Engineer: The target is a VRR-NUC domain-containing protein from Burkholderia, possibly just one domain of it. The site is mainly helical, with part lying near the start of the chain and part running out to the C-terminus. The binder is an antibody Fv.

Target: MKKLSTLEHEIEDRLVLGLARAGHLCLKFISPGFPGVPDRIVLTADGRVFFIECKAPNMPLRRTQPAVLGLLRKMGHRVEVIDTFAQVEQILAEVCA

Starting Fv: VH: EVQLVQSGAEVKKPGASVKVSCKASGYSSRIPYTHWVRQAPGQGLEWMGRININNGKTNYAQKFQGRVTMTRDTSISTAYMELSRLRSDDTAVYYCARGIMLYWGQGTLVTVSS VL: QSVLTQPPSVSEAPRQRVTISCSGSSSNTDGFNVHWYQQLPGKAPKLLIYYEDFRPAGVSDRFSGSKSGTSASLAISGLQSEDEADYYCAATDKIRKTTVFGGGTKLTVL

Modelled complex:
Amino acid sequence: MKKLSTLEHEIEDRLVLGLARAGHLCLKFISPGFPGVPDRIVLTADGRVFFIECKAPNMPLRRTQPAVLGLLRKMGHRVEVIDTFAQVEQILAEVCA
Amino acid sequence: EVQLVQSGAEVKKPGASVKVSCKASGYSSRIPYTHWVRQAPGQGLEWMGRININNGKTNYAQKFQGRVTMTRDTSISTAYMELSRLRSDDTAVYYCARGIMLYWGQGTLVTVSS
Amino acid sequence: QSVLTQPPSVSEAPRQRVTISCSGSSSNTDGFNVHWYQQLPGKAPKLLIYYEDFRPAGVSDRFSGSKSGTSASLAISGLQSEDEADYYCAATDKIRKTTVFGGGTKLTVL
Repeated sequence: MKKLSTLEHEIEDRLVLGLARAGHLCLKFISPGFPGVPDRIVLTADGRVFFIECKAPNMPLRRTQPAVLGLLRKMGHRVEVIDTFAQVEQILAEVCA
Repeated sequence: EVQLVQSGAEVKKPGASVKVSCKASGYSSRIPYTHWVRQAPGQGLEWMGRININNGKTNYAQKFQGRVTMTRDTSISTAYMELSRLRSDDTAVYYCARGIMLYWGQGTLVTVSS
Repeated sequence: QSVLTQPPSVSEAPRQRVTISCSGSSSNTDGFNVHWYQQLPGKAPKLLIYYEDFRPAGVSDRFSGSKSGTSASLAISGLQSEDEADYYCAATDKIRKTTVFGGGTKLTVL
């Protein structure tokens, strides 16, 4: 059975590679001085922008993340939290070339 | 989670048109593309085109340019494919599929005979 | 328009491994995404492999995909009788937004 940290990495890797294959950018999102931002920002070829946080299956968000993700959603940004390969499939179906 | 239900089988004469519907249910609102794929008896799959259900833009396979029209009605989550000037070799099962063709309808048999 | 070539049929014994090839011209394989579909007799197609080598949730790890140059392959290991089906590759042009299917391969498990 794979470790949960390995599985989280595999989920994120498929997301990044699948989005790249579909013609989009899935960039590491880093905000120095403002912790708790989502791991990834997605820029689609047709101009949509949204955020994704990847977790190991069934793992909770870290304590600072719920507040930040909530803030982003209240501002009107799409924020997804994913922890399964099926959720990666759904995102790729939504943004396919 | 996502289900695609197509309209029932049709029998048409050469020269007529047919319009097949594909109704989506479940959590598919963010998936923009519906594809149409047909399969003649004993033959392989043949991609006909796709429609972006959000903005109505279409991409058709060259073979069907001028004969196929794909539309949608977002109020009832339904996509349509209309094929005109039917010939006997248009007899096939017509499928709808969404996204990267992850979700497929059950197929609609269209029979064209005199 | 583009053409994808698959062998019309392949066969292999139970528990063995088989590969199904999918070949196109250079215009078909650069800038294209390749997916694989399984069609059981009398059923609608089912996505088996997407974006060259990803398996959808619920698809056995006996199925794997690869892409090299102008061709792609589907491999099936540990063959079982329920694997008897038609298999199709599809290539999607990221620029033109069009898709073409290969001619399909009938797999027989003997």

How do they meet?

Analyst: The structures are models, and every binding outcome is a prediction drawn from them. Numbering is sequential along each chain; H: and L: mark the antibody's heavy and light chains, and unprefixed residues are the target's. CDR-L2 lies along the helix spanning R14 to A22 and also reaches A86, E89 and L92. The heavy chain covers the stretch from Q90 to A97, along with R78 and E80.

Engineer: What does H:I100F do in CDR-H3?

Analyst: It is computed to be favorable, and the mutant becomes the running best. Isoleucine packs only against C96, while phenylalanine also reaches L92 and A93. The larger ring probably covers more of this nonpolar patch, outweighing the loss of H:R30's packing against R78.

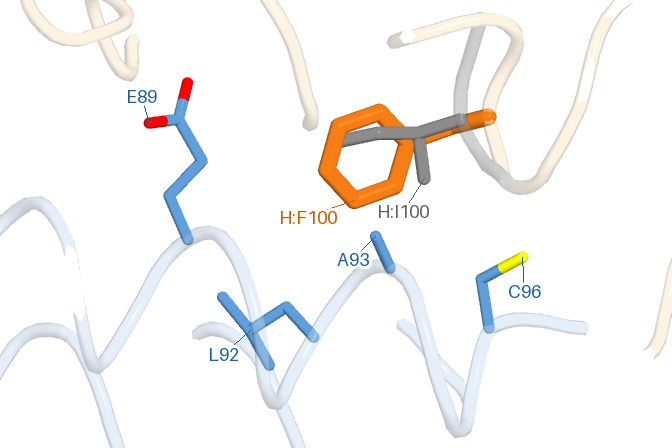
H:I100F beside E89, L92, A93 and C96, with the old side chain gray, the new one orange and target residues blue. Here and below, any dashes link polar atoms that lie close in one sampled model; the discussion ignores those that don't recur across predictions.

Engineer: What about adding H:R50N and L:E52K?

Analyst: Predicted affinity decreases sharply. In CDR-H2, asparagine loses the arginine's hydrogen bond to the A97 backbone. In CDR-L2, a salt bridge to R21 gives way to a lysine near that positive charge. L:Y51 also shifts from L92 to C96, and H:Y103 loses its bond to Q90. Repulsion is a plausible cause, but the mutations share the result.

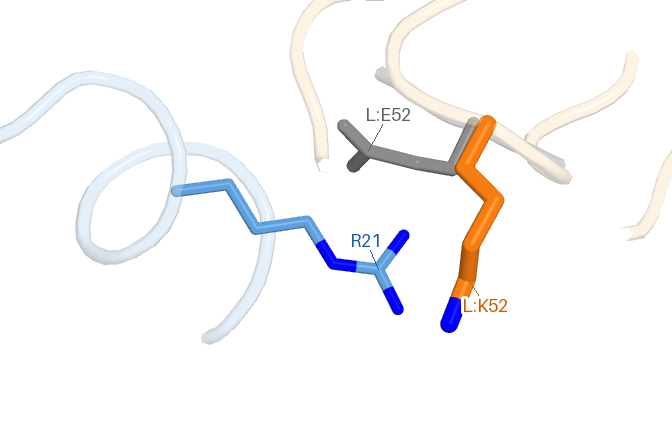
L:E52K next to target R21.

Engineer: And H:I31R, L:Y50M and L:F54Y together?

Analyst: The calculation strongly disfavors them. In the running best, H:I31 of CDR-H1 packs against A93 and E94, framework residue L:Y50 against E89, and L:F54 of CDR-L2 against R14, L17, G18, R21 and L92. The mutant cannot be placed reliably, so its new contacts are unknown.

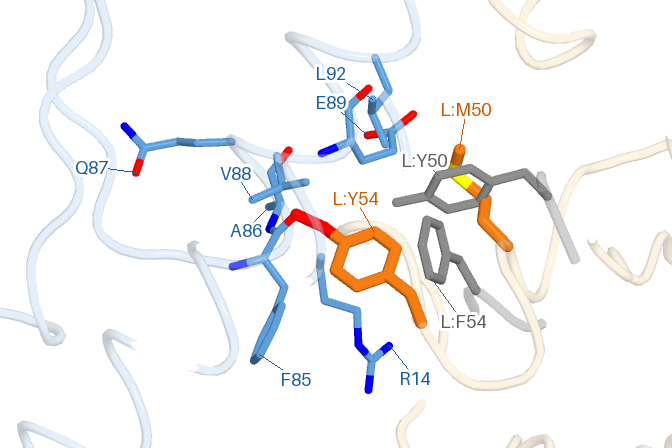
L:F54Y and L:Y50M with target residues including R14, F85, E89 and L92.

Engineer: How does H:Y103F with L:Y51S and L:A57L fare?

Analyst: It is expected to be a much weaker binder. Phenylalanine lacks the hydroxyl that lets H:Y103 in CDR-H3 bond to Q90. In CDR-L2, serine removes a ring lying against R21, A22 and L92, while leucine adds bulk where alanine meets A86. Any of these could matter, and the pose is too uncertain to choose among them.

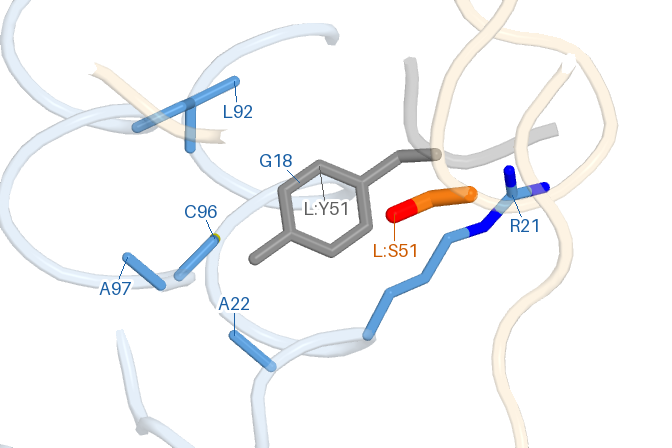
L:Y51S near R21, A22, L92 and C96.

Engineer: Suppose we take H:I31D, H:G99D and L:Y50L?

Analyst: That combination is predicted to be very harmful, and no dependable complex emerges. H:I31 normally rests on A93 and E94, and H:G99 in CDR-H3 grazes A93 and C96, so the aspartates may bring negative charge to a surface that is nonpolar or already acidic. Leucine also replaces the ring that packs against E89.

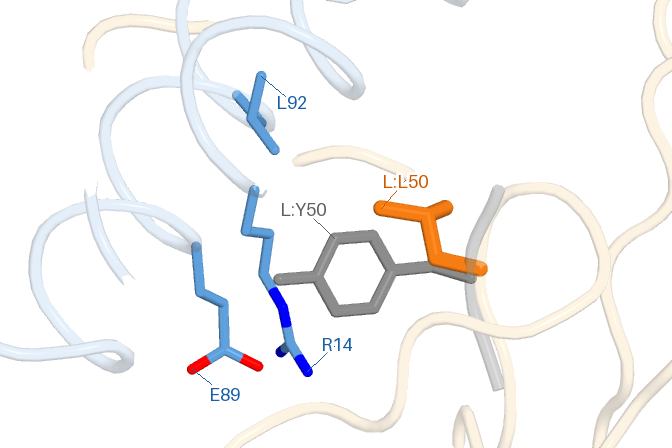
L:Y50L near R14, E89 and L92, with the mutant laid onto the earlier design's pose.

Engineer: What happens with H:Y27H and L:F54V?

Analyst: Predicted affinity drops steeply. H:Y27 in CDR-H1 bonds to Q90 through its backbone, which histidine could in principle do too. Valine seems too short to cover L:F54's patch from R14 to R21, but with the binding mode unresolved, that remains an inference.

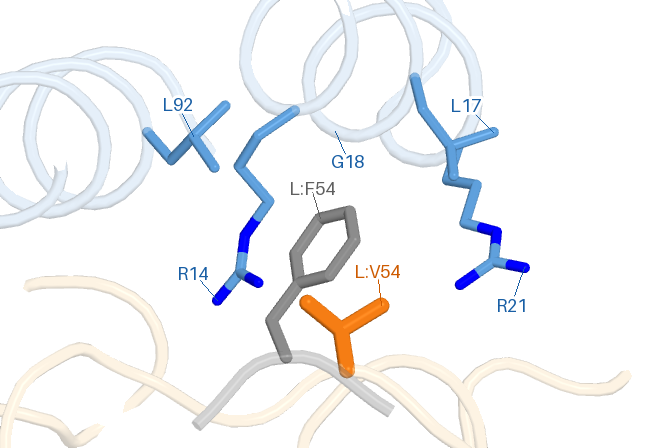
L:F54V facing R14, L17, G18, R21 and L92.

Engineer: And L:K94P alone, in CDR-L3?

Analyst: It is predicted to be harmless but no real gain, so it is not kept. The lysine's hydrogen bond to the R21 backbone disappears, and proline only brushes A97. L:Y50 picks up a hydrogen bond to R14, which may compensate.

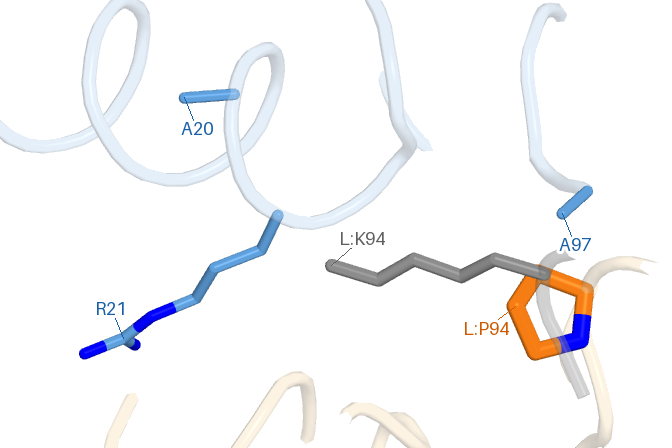
L:K94P with A20, R21 and A97.

Engineer: How about histidines, with L:N33H and L:F54H?

Analyst: The pair is computed to be highly unfavorable. L:N33 in CDR-L1 ordinarily hydrogen-bonds to the R21 backbone, and histidine changes its reach and shape. At L:54, a smaller, more polar ring may suit L17 and L92 less well. The model gives no trustworthy placement to check either idea.

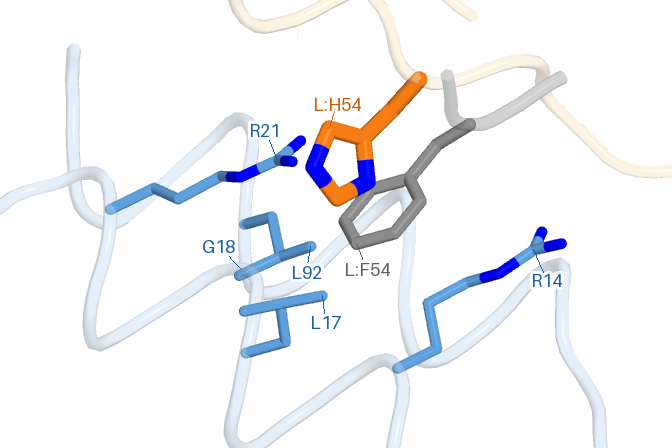
L:F54H beside R14, L17, G18, R21 and L92.

Engineer: What does L:D53M do by itself?

Analyst: Predicted affinity falls a long way. This CDR-L2 aspartate forms a salt bridge with R21, which neutral methionine cannot. The single mutation leaves the whole docking uncertain, suggesting that the charge pair helps anchor the loop, though aspartate may support the loop's shape as well.

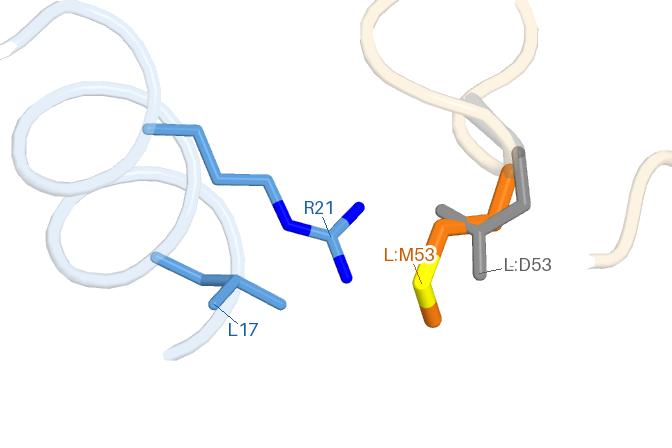
L:D53M near L17 and R21.

Engineer: What if H:P32R comes with L:F54Y?

Analyst: The calculation disfavors that mutant. In CDR-H1, proline's packing against E94 is exchanged for an arginine that forms a salt bridge with D46 and bonds to the C96 backbone, but presses against positively charged R48. The tyrosine bonds to the backbones of R14 and G18 and leaves L17. Even with H:R30 back against R78, the new contacts evidently fail to offset the costs.

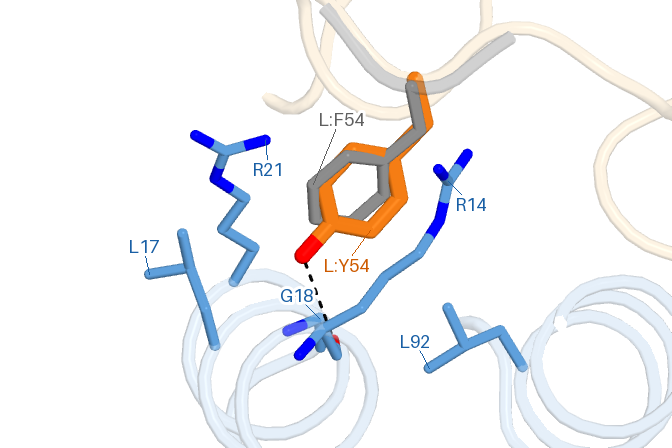
L:F54Y, in the mutant carrying H:P32R, with R14, L17, G18, R21 and L92.

Engineer: And L:F54Y without the other mutation?

Analyst: It too is expected to be a weaker binder than the running best. Tyrosine again bonds to the R14 and G18 backbones, but loses phenylalanine's packing on L17 and R21. Accommodating the hydroxyl probably displaces the ring, at a cost the hydrogen bonds do not repay.

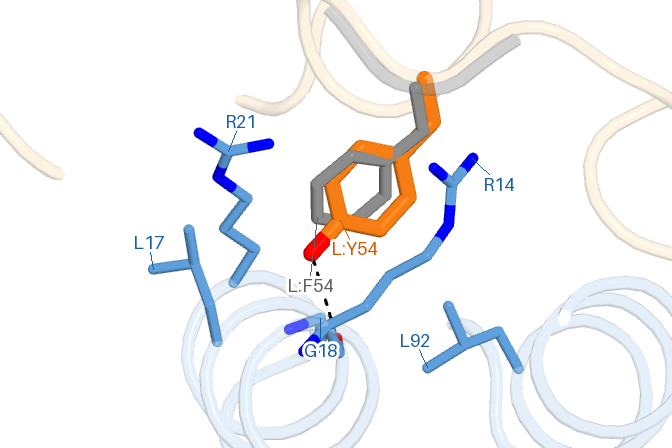
L:F54Y alone against R14, L17, G18, R21 and L92.

Engineer: What comes of H:Y33I with H:I53T?

Analyst: Predicted affinity increases, and both mutations join the running best. Tyrosine at H:33 in CDR-H1 makes only glancing contact with C96, whereas isoleucine packs against it, perhaps because a compact, branched side chain fits better. H:53 in CDR-H2 has no lasting target contact either way. H:Y27 also gains a hydrogen bond to E94. Neither mutation can be credited separately.

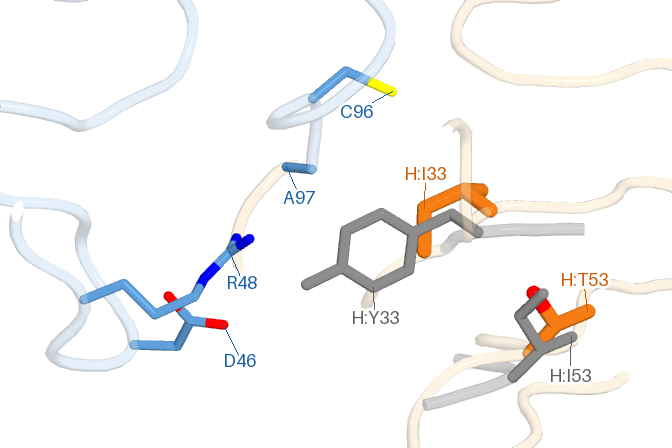
H:Y33I and H:I53T with D46, R48, C96 and A97.

Engineer: How do H:Y27D, L:E52Q and L:P56A compare with that?

Analyst: Together they are predicted to be helpful, and all three are carried forward. Aspartate at H:27 gives up tyrosine's contacts with E94, but packs on Q90 and bonds to it through its own backbone. Glutamine at L:52 loses the salt bridge and merely skims R21. L:56 in CDR-L2 hardly meets E89 as either proline or alanine. These contacts do not explain the gain, though they show that the L:E52 salt bridge is dispensable here.

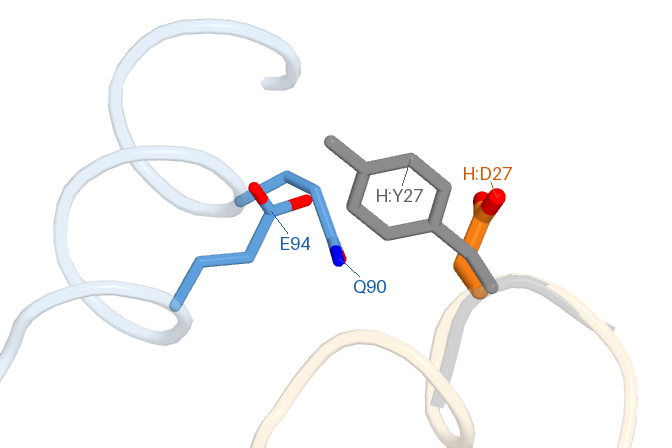
H:Y27D beside Q90 and E94.

Engineer: What about H:Y103S and L:N33F?

Analyst: They are computed to be unfavorable. Serine loses the hydrogen bond to Q90, presumably for lack of reach. Phenylalanine packs on R21 but cannot make asparagine's bond to its backbone, and L:Y51 comes away from A22. The new packing appears to be a poor trade, although either mutation could be responsible.

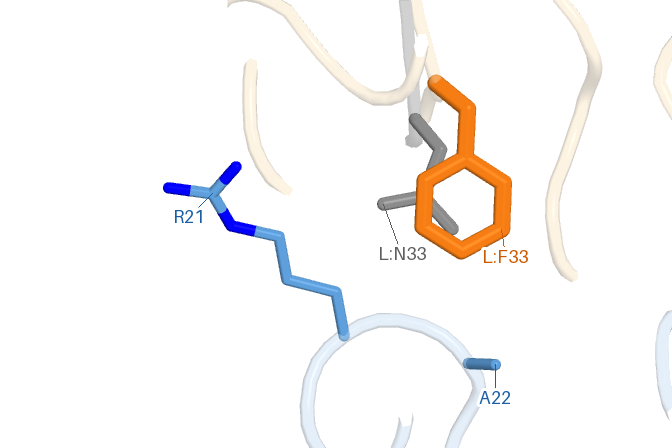
L:N33F next to R21 and A22.

Engineer: And L:Y51W?

Analyst: Predicted affinity decreases. Tryptophan keeps the backbone hydrogen bond to R21 and the packing on R21 and A22, but contacts C96 in place of L92. Meanwhile H:I33 loses C96, and L:N33 loses its bond to R21. The larger ring seems to crowd its neighbors.

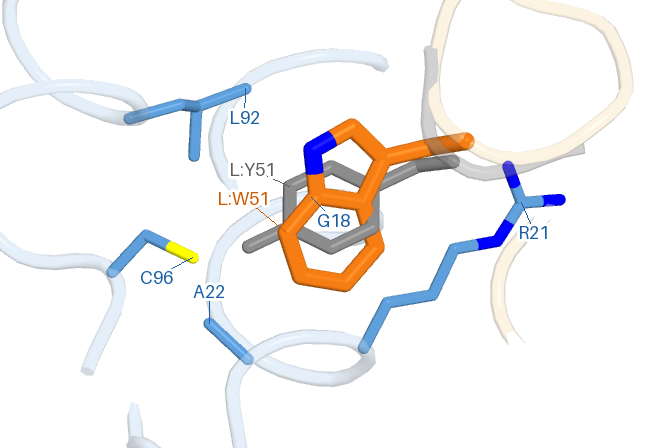
L:Y51W among G18, R21, A22, L92 and C96.

Engineer: Which design comes out best overall?

Analyst: The one carrying H:Y27D, H:Y33I, H:I53T, H:I100F, L:E52Q and L:P56A. It is expected to be a much stronger binder than the start, and its interface is modeled with confidence.

Final Fv: VH: EVQLVQSGAEVKKPGASVKVSCKASGDSSRIPITHWVRQAPGQGLEWMGRINTNNGKTNYAQKFQGRVTMTRDTSISTAYMELSRLRSDDTAVYYCARGFMLYWGQGTLVTVSS VL: QSVLTQPPSVSEAPRQRVTISCSGSSSNTDGFNVHWYQQLPGKAPKLLIYYQDFRAAGVSDRFSGSKSGTSASLAISGLQSEDEADYYCAATDKIRKTTVFGGGTKLTVL

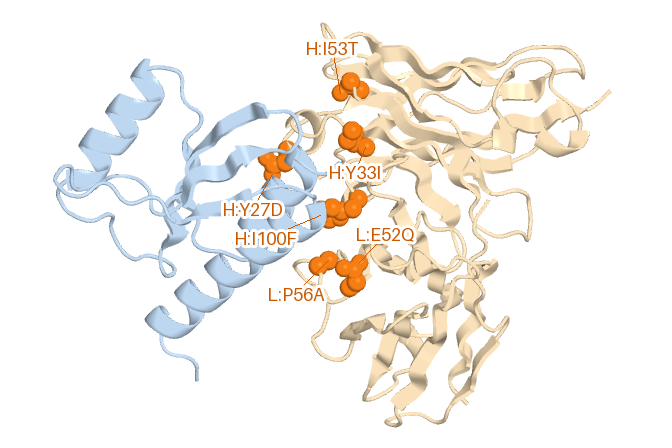
The final complex, with the target pale blue, the binder pale orange and side chains that differ from the start as orange spheres.

Engineer: So what does this target want from a binder?

Analyst: The predictions favor well-fitted nonpolar side chains across both parts of the site. That means phenylalanine at H:100 over L92 and A93, phenylalanine at L:54 along R14, L17, G18 and R21, and tyrosine at L:51 against R21, A22 and L92. Around R21, they favor aspartate at L:53 for the salt bridge, while L:52 can be neutral.

With less certainty, since these positions change only alongside others, they favor isoleucines at H:31 and H:33 against A93, E94 and C96, tyrosine at L:50 against E89, and hydrogen bonds from L:N33 to R21, H:Y103 to Q90 and H:R50 to A97.

They argue against removing the charge at L:53, enlarging L:51 or adding a hydroxyl at L:54, and probably against placing positive charge beside R21 or acids against A93 and E94. On this surface, a new hydrogen bond is not predicted to be worth much if it costs good packing.